# Minibinder variants against mitochondrial elongation factor Ts

Target, mitochondrial elongation factor Ts: MSTTAFRLISIEAKSHRKAARQKELQINHSTTILSSRMKNETQLNVEIRYSVSYGLLGMVQLDCEVLYSNEDRNLIETAQKKWESEHKLPEKLTAELYNRVLGEGSFEVLNIARKLGLPPPFKVEVPQVKMGNNKSIKPNTNSPEIA

Starting binder: HKKDGKEFLITLPYVDENGELKEFSFTAEFEDPDEAAEFALYLAAELNKLKDKDPQEELPSIYEEFIKERNQ

Structure prediction before any mutation:
């Protein structure tokens, strides 16, 4: 039906070791479509930027290329026309592309962050068990527990 | 007594069906923070495969599979 092929194009990363005085770990993710181009009637070539900011500690930024293939030629044409007029792709297509980049990109960001002494691109904390309760940091819903 | 794992709060990004970047948080038991980080990476990869499924619904089975593979 549809397929995606991922390719890493470039990496920019920076560590601010002196800014380690930051008390609270900040990890912010960002995805942005840089460009979309119809490769043929069944394929879009989409450039996507995936950025992870660690606040004052540093950042890692990937520019990625995703080749999206779908036999539905009307879907491809409609998506490309929307990009050309609005600089957006249809929501479902965007979600598919971004999720591919997050899956592949998180691995790449982890490797680079380790080399720079930055944390993984996801937050891992020990919940406080003493006096205070630690609330969910950013739930879409209440955090599920796995026991 | 048998060595019990420690609880870790994990927060990782995902993209919802509307194409919006969100965060997903949960607490789970792991032996150490390295195992928790490994699971977070494993989960990120598994969520990429689950484009039509609810991550919260799939999380318990993904966690159990991860733990099972470590105990073979």
């Amino acid at each position: 039906m549809s397929t995606t092929a991922f390719r890493l194009i470039s990496i920019e990363a920076k560590s601010h070791r002196k800014a380690a005085r930051q008390k609270e770990l900040q990890i912010n993710h960002s995805t942005t479509i840089l460009s979309s181009r119809m490769k043929n009637e069944t394929q879009l070539n989409v450039e996507i930027r995936y950025s992870v900011s660690y606040g004052l500690l540093g950042m890692v930024q990937l520019d990625c290329e995703v080749l999206y293939s779908n036999e539905d030629r009307n879907l491809i044409e409609t998506a490309q026309k929307k990009w050309e007029s609005e600089h957006k792709l249809p929501e479902k297509l965007t979600a598919e592309l971004y999720n591919r980049v997050l899956g592949e990109g998180s691995f790449e960001v982890l490797n680079i962050a380790r080399k720079l002494g930055l944390p993984p691109p996801f937050k891992v904390e020990v919940p406080q068990v003493k006096m205070g309760n630690n609330k969910s940091i950013k739930p879409n819903t209440n955090s599920p527990e796995i026991a | 007594h048998k060595k019990d794992g420690k609880e870790f709060l994990i927060t990782l990004p995902y993209v919802d069906e509307n194409g919006e970047l969100k965060e997903f948080s949960f607490t789970a038991e792991f032996e150490d923070p390295d195992e928790a980080a490994e699971f977070a990476l494993y989960l990120a990869a598994e969520l990429n495969k689950l484009k039509d499924k609810d991550p919260q619904e799939e999380l318990p089975s993904i966690y159990e599979e991860f733990i099972k593979e470590r105990n073979q």

All structures, and the effect of every change, were predicted by computation rather than measured.

## A binder loop facing a target helix

Trial 1 made the change K51->G in a binder loop, where the lysine had rested against target E96 and formed a salt bridge with it. The variant scored about level with the starting design, which remained the current lead. Glycine kept no regular contact with the target, and binder V15 stopped packing against target N99. The salt bridge apparently contributed little, as is common for charge pairs exposed to water.

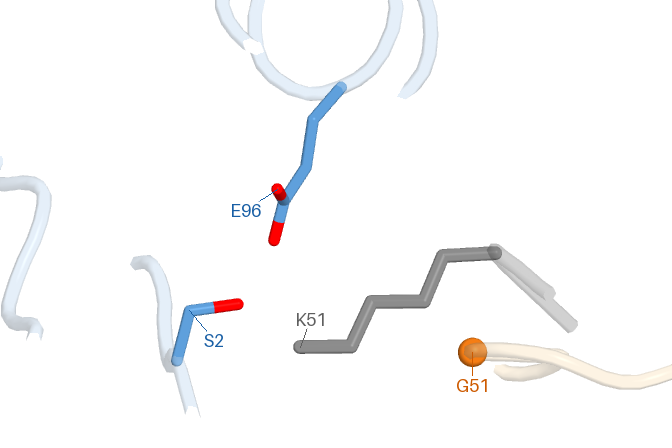
Binder K51->G near target S2 and E96, with the old side chain in gray, the new residue in orange and target residues in blue. In every panel, a dashed line is a polar contact in that particular model; a bond that most other predictions lack is treated as absent in the text.

## The binder's strands and second helix

Trial 2 introduced S25->L in the binder's second strand, at a serine with no consistent target contact. The change was computed to be unfavorable and was dropped. The binder could no longer be placed reliably on the target, so contacts offered no explanation. The bulkier, nonpolar side chain may have disturbed the binder's own sheet.

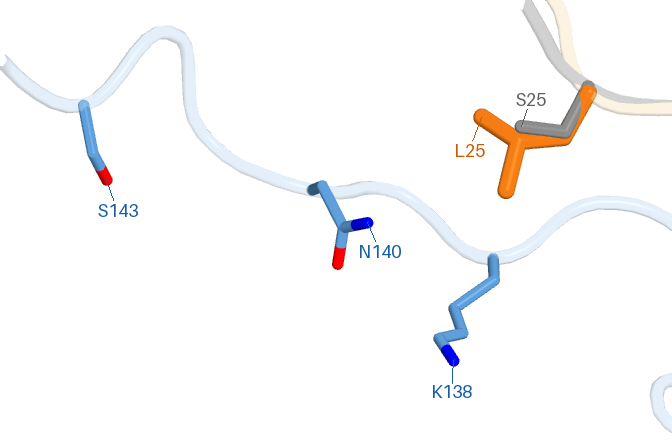
Binder S25->L, shown with target K138, N140 and S143.

Trial 3 tested L12->K in the binder's first strand, where leucine only grazed target F122. It underperformed the current lead in silico, and its position on the target became uncertain. A charged group was probably a poor fit so close to a hydrophobic ring.

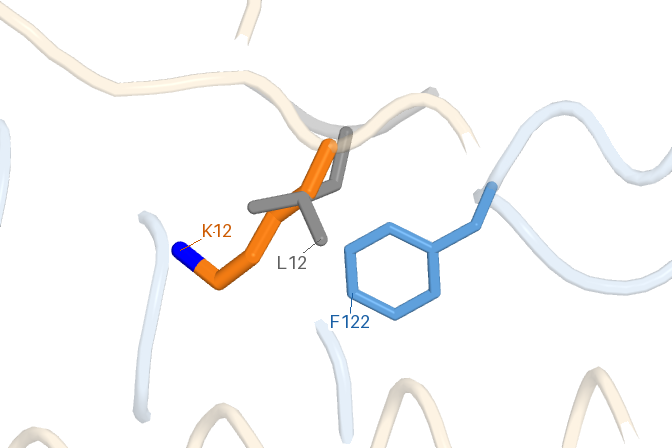
Binder L12->K beside target F122.

In trial 4, L59->Q replaced a leucine in the binder's second helix that had no lasting contact with the target. This was predicted to weaken binding and was not kept. No dependable model of the complex emerged. Any effect was probably indirect, perhaps from putting a polar amide where the binder's fold preferred a nonpolar group.

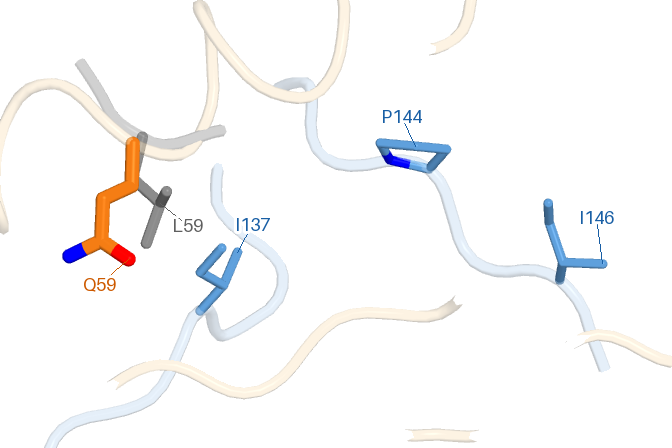
Binder L59->Q, shown with target I137, P144 and I146.

Trial 5 made V15->L in the binder's first strand. Valine had nestled among target A95, Y98, N99 and L102, with its backbone hydrogen-bonded to N99. The variant scored far below the current lead and gave no trustworthy bound arrangement. Leucine is longer than valine and less inclined to form a strand, so it may have crowded the target helix or displaced the backbone hydrogen bond.

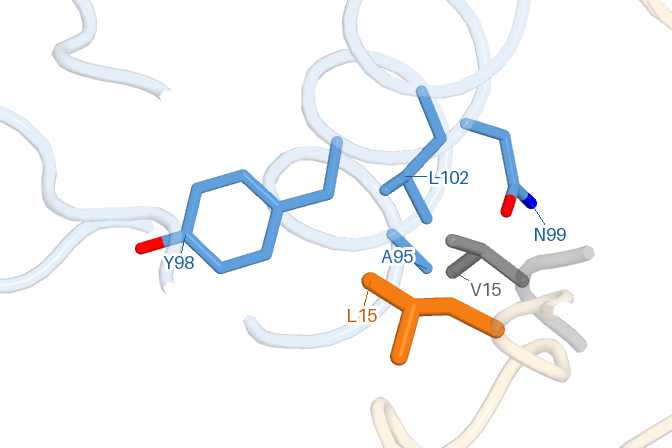
Binder V15->L among target A95, Y98, N99 and L102.

Trial 6 tested Y63->M in the binder's second helix, where tyrosine brushed target I146. The change was computed to be neutral, and the starting design stayed. Methionine had no regular target partner. The binder shifted, bringing its L9 against target E125 and its T11 against target K123, with no net benefit. The aromatic ring appeared dispensable.

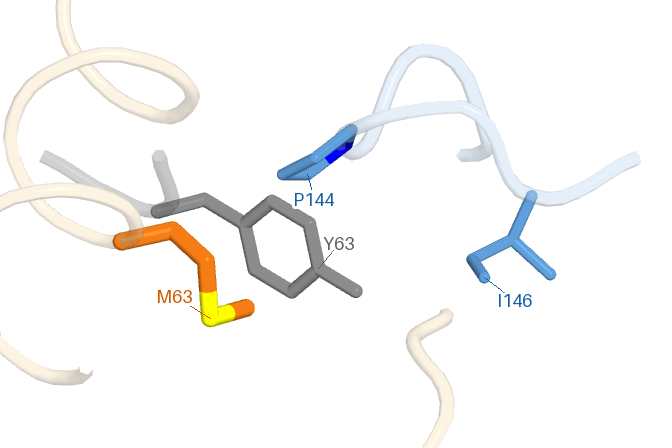
Binder Y63->M near target P144 and I146.

## The binder's helices and target F122

Trial 7 combined A37->L in the binder's first helix with L59->A in its second. A37 had lain against target F122, while L59 had no steady partner on the target. The pair outperformed the starting design in silico and became the current lead.

Binder L37 reached target P120 as well as F122, A59 stayed out of regular contact, and binder L41 lost its packing against target S106. Fuller coverage of the hydrophobic proline and phenylalanine was a plausible cause, although neither change was tested alone. Alanine, unlike the earlier glutamine, also kept position 59 nonpolar.

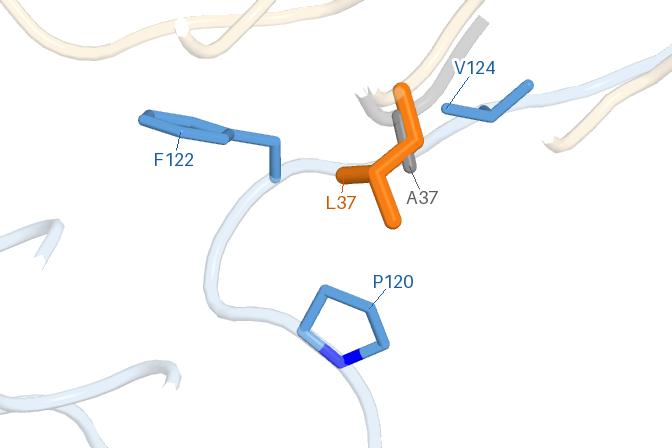
Binder A37->L, shown with target P120, F122 and V124.

## The binder's sheet and adjoining loop

Trial 8 made L21->V in the binder's second strand, where leucine lay against target H29 and S30. The change was expected to hurt and was left out. Valine held no consistent contact with the target, which suggested that it was too short to span the gap.

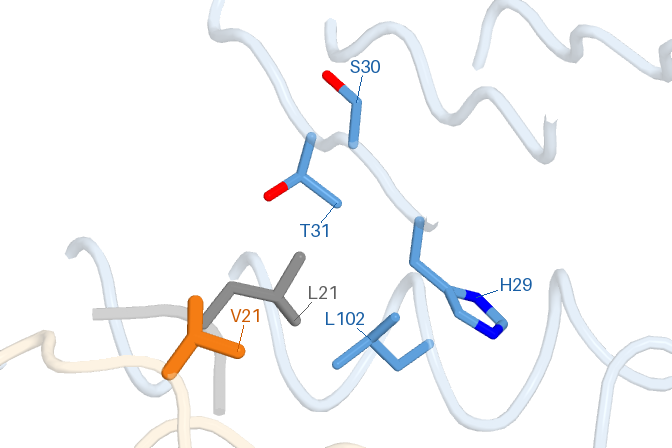
Binder L21->V, shown with target H29, S30, T31 and L102.

Trial 9 introduced F8->E in the binder's first strand, replacing a ring that covered target V124 and V126. The variant scored on a par with the current lead and was not adopted. Glutamate touched only V124, while binder L9 gained contact with target P127. Position 8 may have been exposed enough for a charge to stay in water.

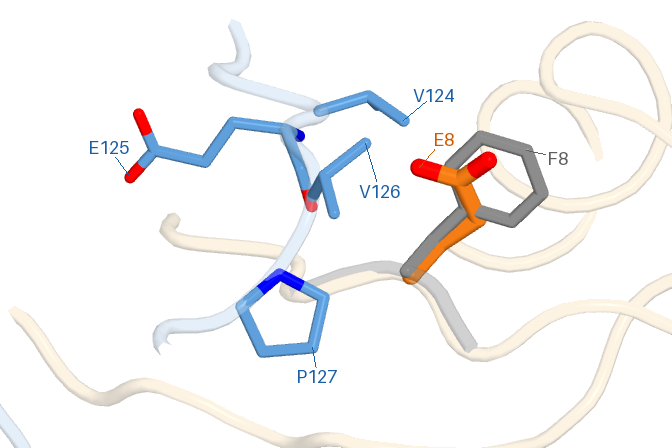
Binder F8->E alongside target V124, E125, V126 and P127.

Trial 10 tested G5->K at a binder loop glycine that had no regular target contact. It was predicted to strengthen binding, and K5 joined L37 and A59 in the current lead. Lysine found no steady partner either, and binder N48 lost its hydrogen bond to the backbone of target R100. The contacts did not explain the gain; an altered loop shape was one possibility.

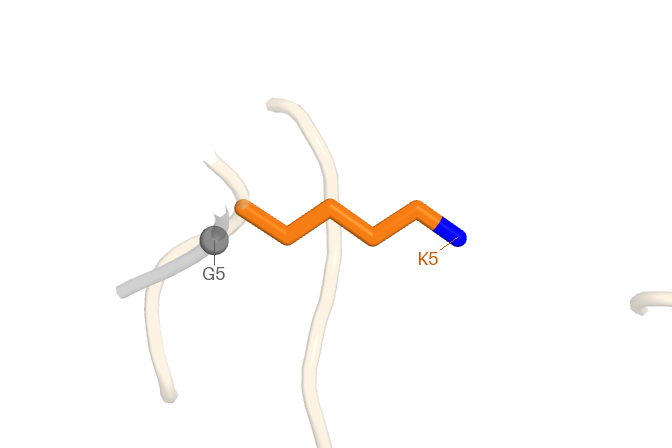
Binder G5->K, with no target residue near enough to be drawn.

In trial 11, F8->L exchanged the binder's ring over target V124 and V126 for an aliphatic side chain. Predicted binding was essentially unchanged, so F8 stayed. Leucine touched both valines, implying that this packing did not require an aromatic group.

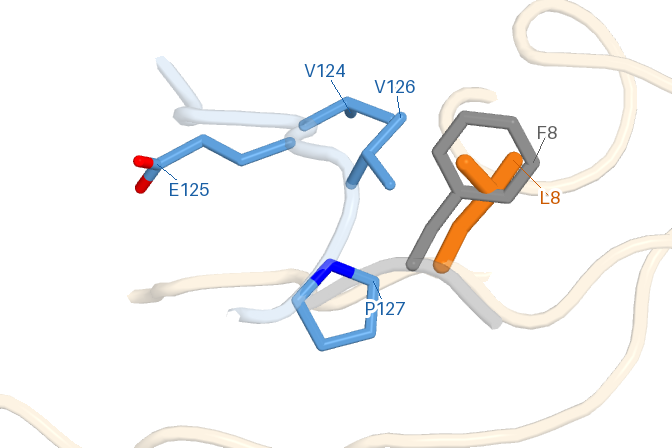
Binder F8->L alongside target V124, E125, V126 and P127.

Trial 12 paired F8->Y with G19->L. Binder F8 had covered target V124 and V126, and G19, in the second strand, had only skimmed target E91, T94, A95 and Y98. Together the changes were computed to be unfavorable, and both were discarded.

Tyrosine kept both valine contacts, and L19 pressed against target E91, T94 and A95. Binder L37 gained target L110 and binder L41 gained target F107, but binder P13 lost target L102. Since position 8 had tolerated other changes, added bulk against the target helix at position 19 seemed the likelier cause, though the trial did not separate the two.

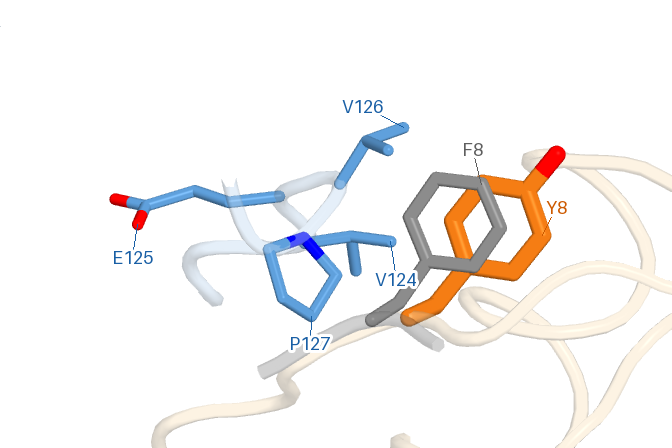
Binder F8->Y alongside target V124, E125, V126 and P127.

Trial 13 made F8->I, again replacing the binder's ring on target V124 and V126. It scored about the same as the current lead, which was retained. Isoleucine touched only V126; binder L9 gained packing against target E125, and binder E7 lost target P127. The neighboring strand contacts seemed able to rearrange at little cost.

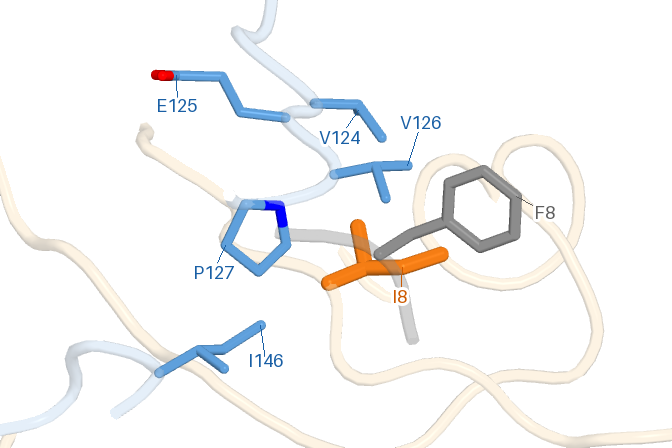
Binder F8->I, shown with target V124, E125, V126, P127 and I146.

Trial 14 tested L21->I at the binder leucine that met target H29 and S30. The variant underperformed in silico and was set aside. Isoleucine kept both contacts and added target T31. Binder V15 also gained target L102, binder L41 gained target F107, and binder N48 recovered its hydrogen bond to the target R100 backbone.

These added contacts did not account for the result. Valine and isoleucine both branch at the beta carbon, next to the backbone, and that shape may have suited position 21 less well than leucine's more distant branch.

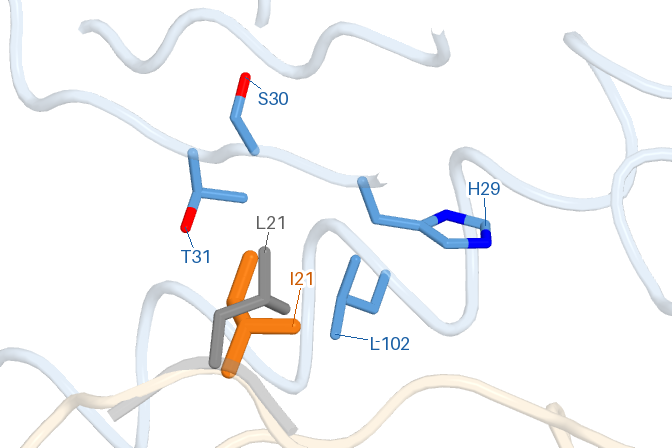
Binder L21->I, shown with target H29, S30, T31 and L102.

## The target segment from P120 to P127

Trial 15 combined E7->Y in the binder's first strand with L37->W in its first helix. E7 had touched target P127, and L37 had covered target P120 and F122. The pair was predicted to weaken binding greatly, and neither was carried forward.

Tyrosine still touched P127, tryptophan added target V124 to P120 and F122, and binder N48 gained target G103. The large indole may have strained the fit between the binder helix and this segment. However, the contacts showed no obvious defect, and a cost from Y7 could not be excluded.

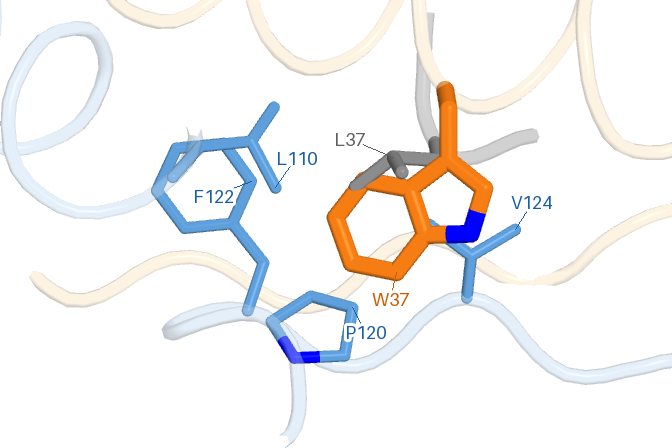
Binder L37->W among target L110, P120, F122 and V124.

Trial 16 made L12->G in the binder's first strand, where leucine by then packed against target F122. The variant scored above the current lead and replaced it. Glycine made only glancing contact with F122, while binder L47 gained contact with target L102. Removing the side chain may have let the binder's first helix settle better around the target's ring. That reading also fitted the earlier lysine, which had kept the bulk and added a charge.

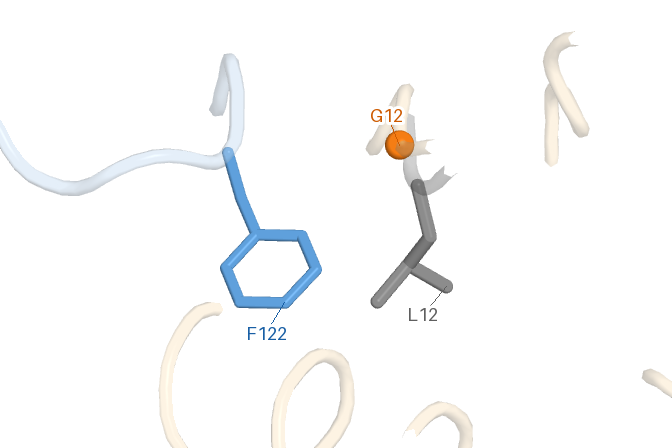
Binder L12->G beside target F122.

## The interface as a whole

The best design carried G5->K, L12->G, A37->L and L59->A, and it scored far above the starting design, with a confidently predicted interface.

Final binder: HKKDKKEFLITGPYVDENGELKEFSFTAEFEDPDEALEFALYLAAELNKLKDKDPQEEAPSIYEEFIKERNQ

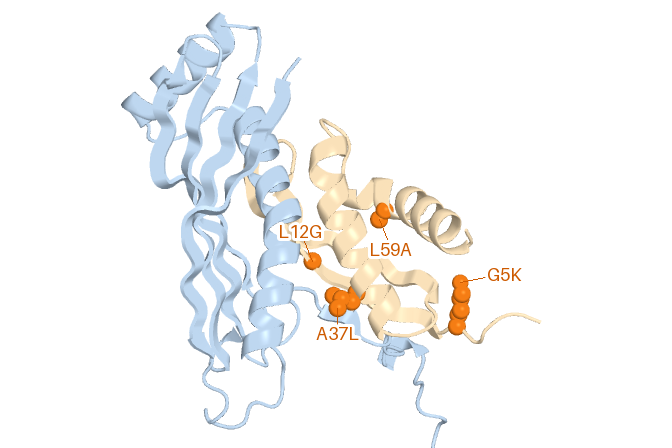
The final complex, with the target in pale blue, the binder in pale orange and side chains that differ from the start as orange spheres.

The predictions favored a binder that paired a strand with the target and covered the hydrophobic surface beside it. Binder L9 and T11 formed backbone hydrogen bonds with target E125 and K123, respectively. Target F122 was surrounded by binder P13, L37, A40, L41 and A44. Along the target helix, binder V15 packed against A95 and Y98 and hydrogen-bonded to N99, while binder L47 met N99 and L102. Binder K51 and D52 formed salt bridges with target E96 and K92, although the first had appeared dispensable.

On the binder, the preferred residues were a compact valine at 15, leucine at 21 and glycine at 12. Leucine at 37 and alanine at 59 were favored as a pair, and lysine at 5 was expected to help without a steady target contact. Position 8 accepted phenylalanine, leucine, isoleucine and even glutamate.

The predictions argued against leucine at 15 or 25, beta branching at 21, lysine at 12 and glutamine at 59. Bulk at 19 and tryptophan at 37 were also suspect, though each was seen only alongside another change. Overall, they favored nonpolar side chains matched to the available space, and extra contacts alone did not make a design better.